A nanobody against a MIP18 family-like domain

The surface this nanobody covers on its target, a MIP18 family-like domain-containing protein from Hyphomicrobiales, centers on a strand that exposes a tyrosine, a leucine and a glutamate. It extends to a helix near the N-terminus, bearing charges of both signs, and to a serine and a methionine near the C-terminus.

Target sequence: MREAFQQAEVIERIRQQLSSVIDPEIGRGIVEMGLIYLIEAGPAGDVHIMMTTTTKGCPASAFLADAVRACAGSVIGVTNVDVELTYDPPWNPSMMAP

Starting nanobody: EVQLVESGGRLVRTGGSLRLSCAASGYTISYYATGWFRQAPGKEREVVAAINGFVGRTWYADSVKGRFTISRDNAKNTVYLQMNSLKPEDTAVYYCARARRNDILYAPYGLYDYWGQGTQVTVSS

Structure prediction before any mutation:
């Protein structure tokens, strides 16, 4: 239970940092846009992030994945970050924060 | 307008199985994480299983891992909890809840914004 609580705090801090990452095609935050599908953190500080882009084959996808990796890696307690780009499910505008 | 309705709780014998259902309305379950919680008399409510909305990744508390399975049917907008090898210590009111966050697997208790009314599971010796 204590370890699960610490992992949840790390995940929340990662999400807060990711809120500052901007999609260069839309000009809005990737968290606000619903581009982050899952953040997981293990007890050793190993982080896995599943994310998407607004369209498959977007030229900025590698840039965004790299930005997400660097941003998550800056959080205290994170030892490594794996970012997985997925289009299942495909993104749609209803995934954006209101 | 958002509602969660649990069903399927009943009395079962030790070693038995039971499937709980959480029918959701007013929103689409694939956009939100869903957790199953339980509360035994005199104890705090605890999360036992969760499923992420977007990708469907699952999480289980150690006390139920290997015995309980969370799943969902997006077409029916329903989340399930299959409970096998039940023990008397599994006796509790079981609640499903929707997390406000769609990018996590499970959340602290305070991040769930809608709760069902609960369904009683009783496991007899």

The structures and all effects on binding are computed judgments of a modelled interface, not measurements. Residues are numbered sequentially along each chain, not by an antibody scheme. Each step makes one or more swaps in the current lead, the best nanobody so far.

In the first step, R57H with N102Y presumably makes the binder far inferior to the starting design. R57 in CDR2 lies against target L38 and forms a salt bridge with target E40, while N102 in CDR3 only grazes target Y37 and M95. Histidine, shorter and mostly neutral, is unlikely to keep that bridge, but the variant cannot be placed reliably and either swap could be responsible.

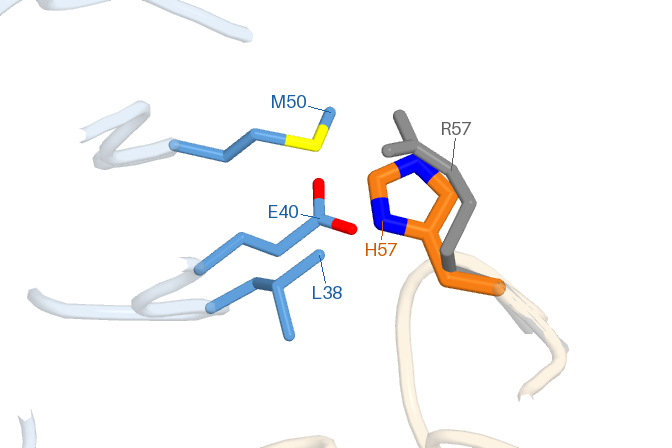
R57H laid onto the earlier pose near target L38, E40 and M50, with the old side chain gray, the new one orange and target residues blue. Only one of the repeated predictions is pictured each time, with dashes for its possible hydrogen bonds; the description keeps to bonds found in a majority of the models.

In terms of predicted binding, V55L with N102W is a large step backward. V55 in CDR2 nestles against a hydrophobic patch formed by target Y37, L38 and M50. Both swaps add bulk near target Y37, the tryptophan much more, so crowding is plausible, though there is no dependable model of the complex to show it.

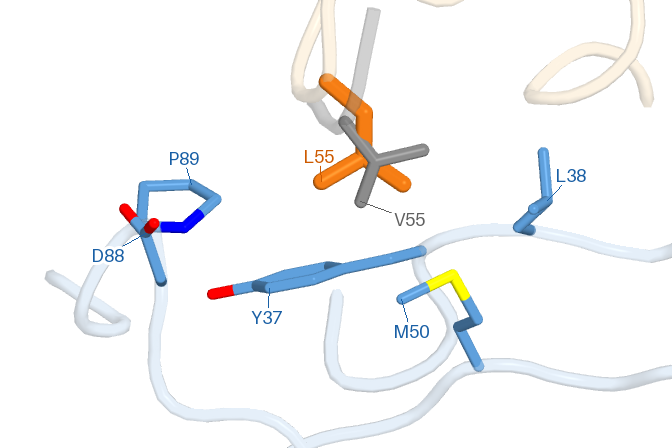
V55L beside target Y37, L38 and M50.

The modelled grip of the D103R and Y106M variant loosens. D103 in CDR3 forms a salt bridge with target R15 and a backbone-to-backbone hydrogen bond with target I39, while binder Y106 rests on target A4. The new arrangement is uncertain, but an arginine facing target R15 would probably turn attraction into repulsion.

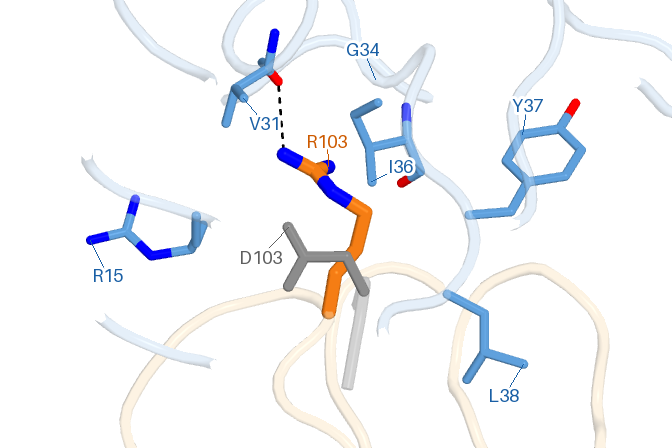
D103R near target R15, I36, Y37 and L38.

With V55W, R57K and L105K, expected binding goes down sharply. Tryptophan may be too large for the valine's place on the hydrophobic patch. Lysine keeps the charge that R57 offers target E40, and L105 in CDR3 has only a glancing contact with target L38 to lose. Suspicion thus falls on the tryptophan, though no reliable pose confirms it.

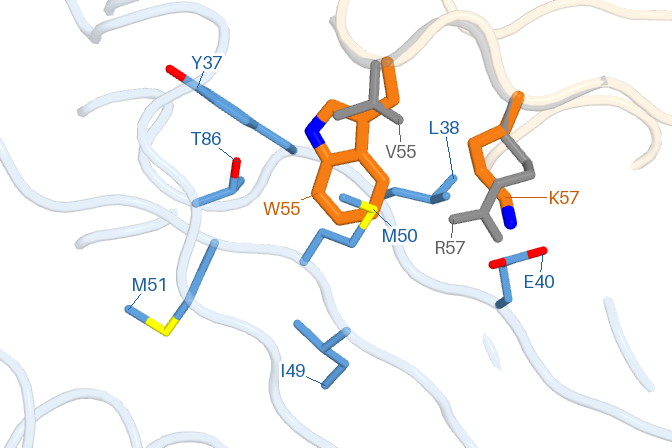
V55W and R57K laid onto the earlier pose near target Y37, L38, E40 and M50.

For Y31A, N52Y and P108A, the computed verdict is strongly unfavorable. Y31 in CDR1 hydrogen-bonds to target S94 and leans on target M95, N52 in CDR2 hydrogen-bonds to the backbone of target Y37, and P108 in CDR3 sits on target A8. The swaps disturb the center and both flanks at once, and with no trustworthy placement their effects cannot be separated.

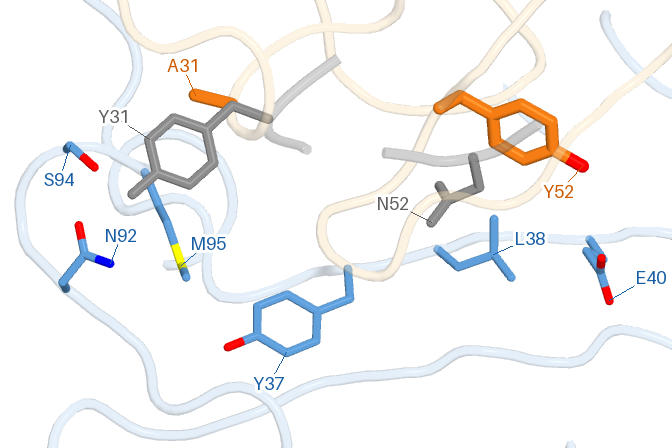
N52Y and Y31A with target Y37, L38, S94 and M95.

R101Y presumably leaves the binder on par with the current lead. R101 in CDR3 makes a salt bridge with target E12 but also lies against the like-charged target R15. Tyrosine keeps the packing on target R15 and gives up both attraction and repulsion, which may roughly cancel. The swap is not kept.

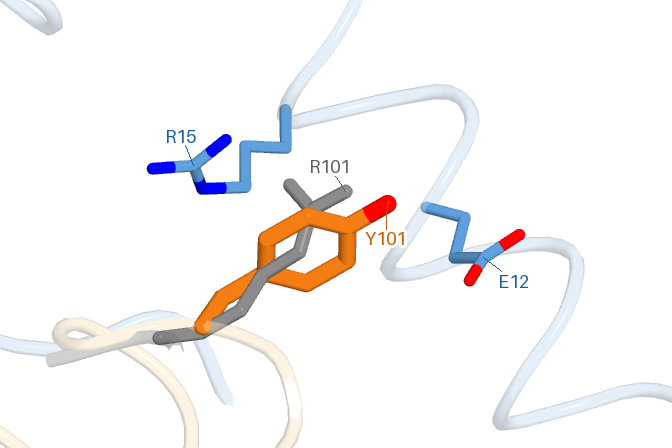
R101Y beside target E12 and R15.

In predicted binding, L105Q with Y106H is neither a gain nor a loss. The glutamine settles against target E40, whereas the leucine only brushes target L38, and the histidine loses most of the tyrosine's contact with target A4. These small changes may offset each other, or neither may matter much.

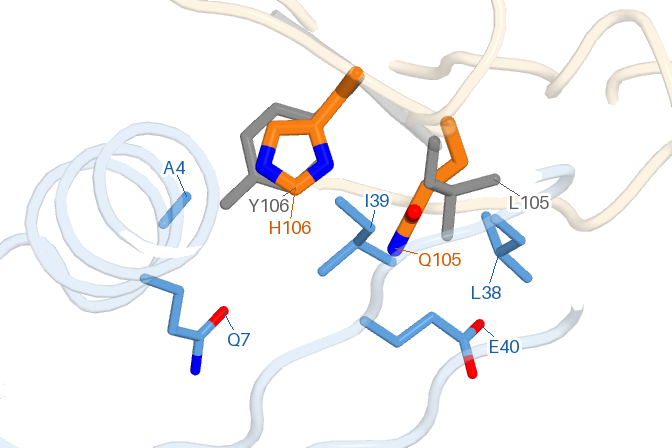
L105Q and Y106H with target A4, Q7, L38 and E40.

The computed grip of the Y106K variant neither tightens nor loosens. Lysine scarcely reaches target A4, on which the tyrosine ring rests, so this contact near the start of the helix seems to contribute little.

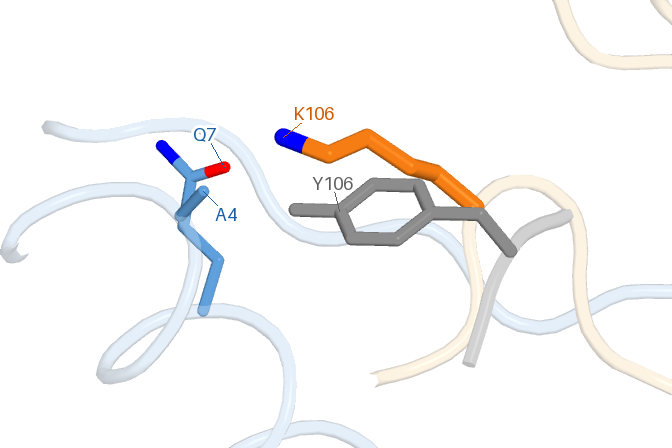
Y106K near target A4 and Q7.

With R57L, D103R and Y106D, predicted binding falls steeply. The swaps remove the binder's salt-bridge partners for target E40 and R15, and put a positive charge where it could repel the latter. No convincing complex emerges, but since position 106 tolerates other residues, the disrupted charge pairs are the likelier cause. The starting design remains the current lead.

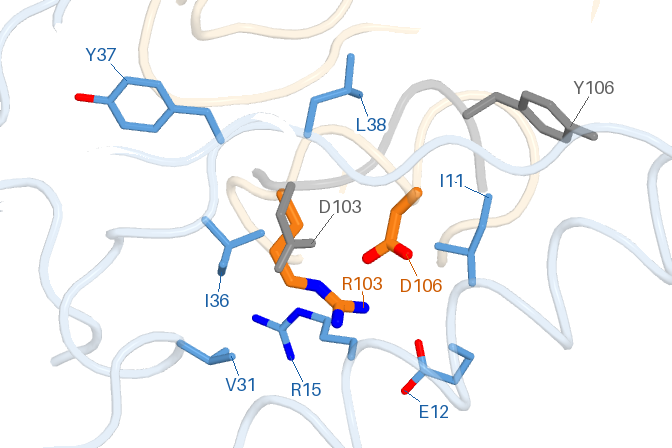
D103R and Y106D laid onto the earlier pose near target E12, R15 and I36.

Looking at F54I, R101Y and N102R, the computed verdict is strongly favorable, and all three are carried forward. In CDR2, I54 keeps the phenylalanine's contact with target Y37 but trades target M95 for target P89. R102 hydrogen-bonds to the backbone of target M95, a residue the shorter asparagine hardly reaches. Y101 lies against target E12 and R15 and hydrogen-bonds to the glutamate. Since R101Y alone is neutral, the gain probably needs one or both of the other swaps, perhaps with the smaller isoleucine making room for the arginine.

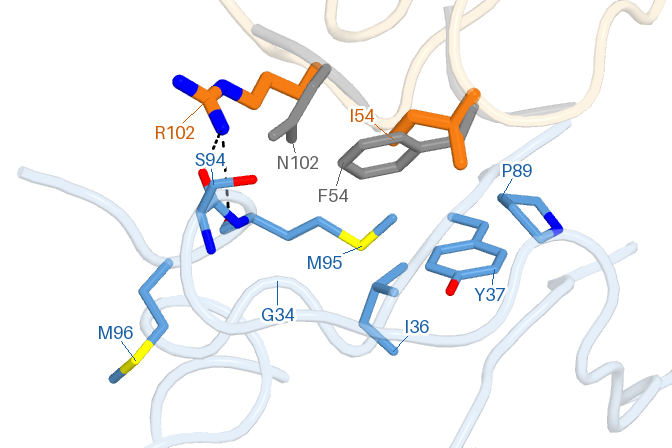
F54I and N102R among target Y37, P89 and M95.

Y31V with I104V presumably makes the binder inferior to the new lead. V104 in CDR3 gains packing on target R15, where the isoleucine only skims target I11, L38 and I39. V31, however, loses the tyrosine's hold on target S94 and M95, probably because it is too short, and that loss may outweigh the new contact.

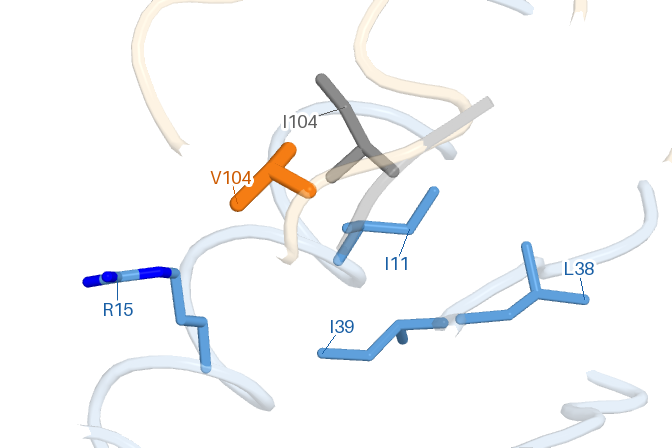
I104V near target I11, R15, L38 and I39.

In terms of expected binding, Y31L with Y109E is an improvement, and this variant becomes the current lead. The contacts do not explain why. L31 gives up the hydrogen bond to target S94 and only lightly meets target S94 and M95, while position 109 in CDR3 has no lasting contact before or after. Neither swap can be credited alone.

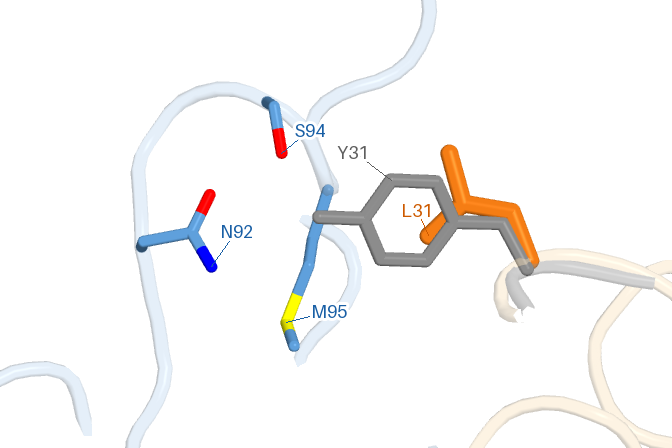
Y31L beside target N92, S94 and M95.

The modelled grip of the V55Y variant loosens greatly. Valine touches target Y37, L38 and M50 together, whereas tyrosine retains only the methionine. A hydrogen bond gained between binder Y101 and target E12 does not make up the difference. The patch appears to suit a compact aliphatic group much better than a long, polar-tipped ring.

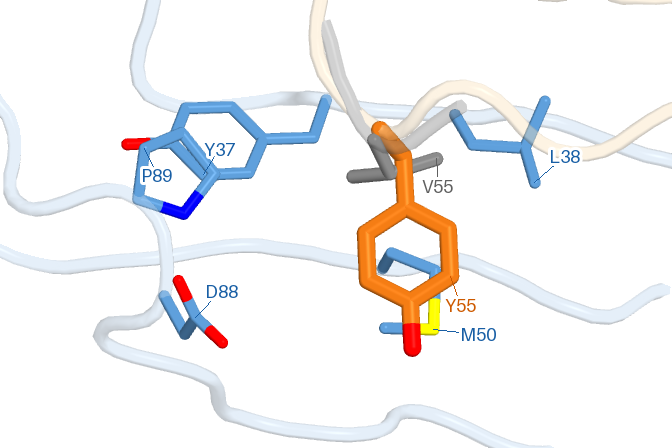
V55Y with target Y37, L38 and M50.

With N52V, computed binding drops a long way. Valine still lies against target L38, but its side chain cannot replace the asparagine's hydrogen bond to the backbone of target Y37. New packing of binder I104 on target I11 and binder Y106 on target A4 does not compensate, suggesting that this bond anchors CDR2 to the strand.

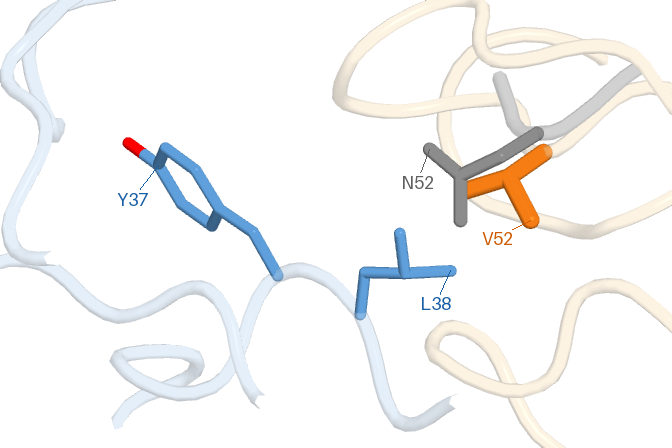
N52V beside target Y37 and L38.

For I104T, the predicted verdict is favorable, and the swap is kept. Threonine, like isoleucine, makes only faint contact, here with target R15 and L38. Elsewhere, binder L31 settles on target M95, binder L105 meets target E40, and binder D103 shifts its packing from target R15 and I36 to target L38. The smaller, polar residue may help indirectly, by letting the loops seat differently.

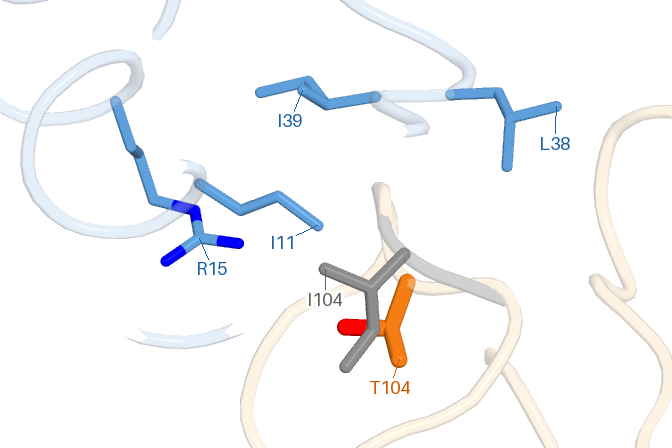
I104T near target I11, R15, L38 and I39.

R57V with L111M presumably leaves the binder far inferior to the current lead. V57 still touches target L38 but cannot form the salt bridge with target E40, and binder L31 slips off target M95. In CDR3, M111 reaches target E12, where the leucine just grazes target A8. The lost bridge is the likeliest cause, although this step does not isolate it.

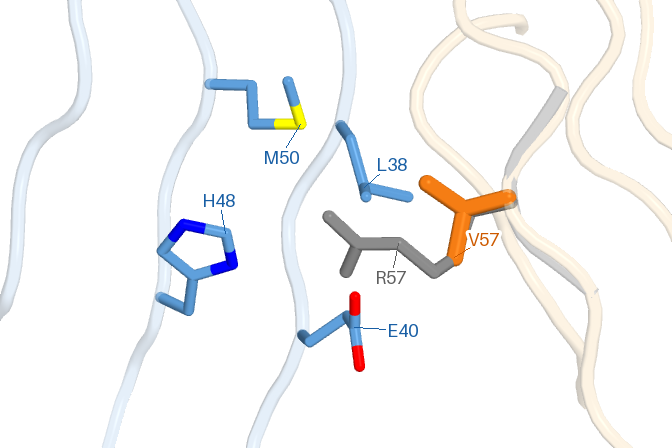
R57V with target L38, E40, H48 and M50.

In predicted binding, L31T is a step backward. Leucine rests against target M95, while threonine makes no persistent contact. As with valine earlier, a short, beta-branched side chain seems unable to span the gap.

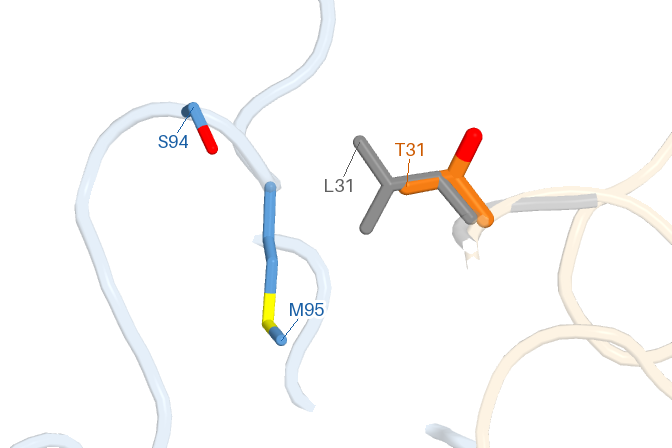
L31T beside target S94 and M95.

The expected grip of the V55L and R57K variant neither tightens nor loosens, so the current lead stands. L55 covers target Y37, L38 and M50 as valine does, and K57 keeps the salt bridge with target E40, although some packing is lost at binder positions 31, 52, 57 and 105. Preserving each residue's chemical character seems enough, which suggests that the earlier losses involving these swaps owe more to their companions, such as N102W and V55W.

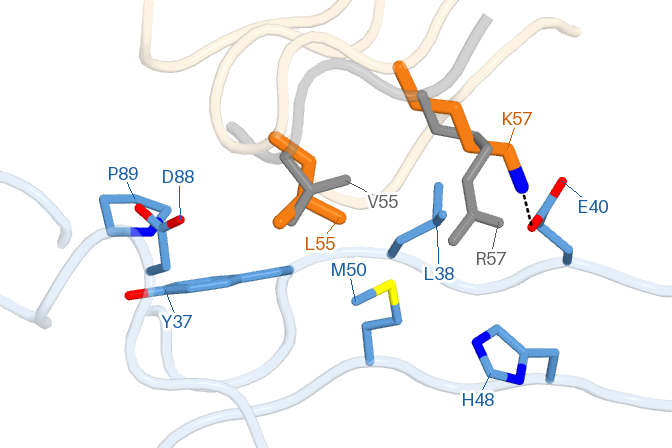
V55L and R57K with target Y37, L38, E40 and M50.

The best design overall carries Y31L, F54I, R101Y, N102R, I104T and Y109E. It is predicted to bind far better than the start, with a confidently modelled interface.

Final nanobody: EVQLVESGGRLVRTGGSLRLSCAASGYTISLYATGWFRQAPGKEREVVAAINGIVGRTWYADSVKGRFTISRDNAKNTVYLQMNSLKPEDTAVYYCARARYRDTLYAPEGLYDYWGQGTQVTVSS

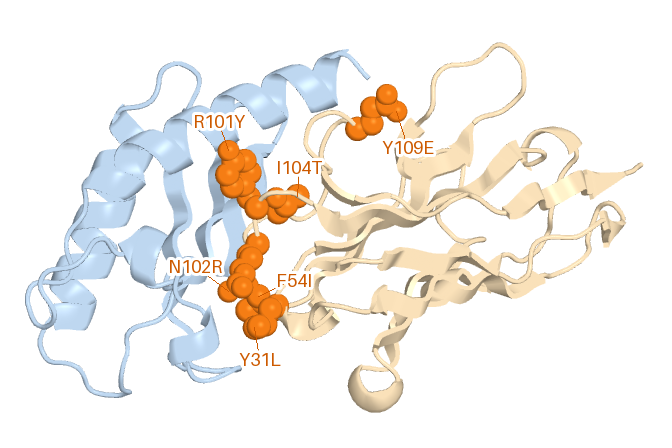
The whole final complex, with the target pale blue, the binder pale orange and side chains that differ from the start as orange spheres.

The predictions favor a binder that holds the target's strand through both backbone and side chains. That means asparagine at 52 to bond with the backbone of target Y37, valine or leucine at 55 on the hydrophobic patch, and arginine or lysine at 57 opposite target E40. Aspartate at 103 links the strand to the helix by meeting target I39 and R15, though it is only ever changed alongside other residues.

Around this center, the predictions favor binder I54, Y101 and R102 as a set, engaging target Y37 and P89, the charged helix and the backbone of target M95. They also favor threonine at 104 and a side chain at 31 long enough to reach target M95, with leucine doing best in the company of binder E109. Positions 105 and 106 appear more forgiving. The changes to avoid are large aromatic rings at 55 and possibly 102, loss of the hydrogen bond at 52, a neutral residue at 57, a positive one at 103, and short side chains at 31.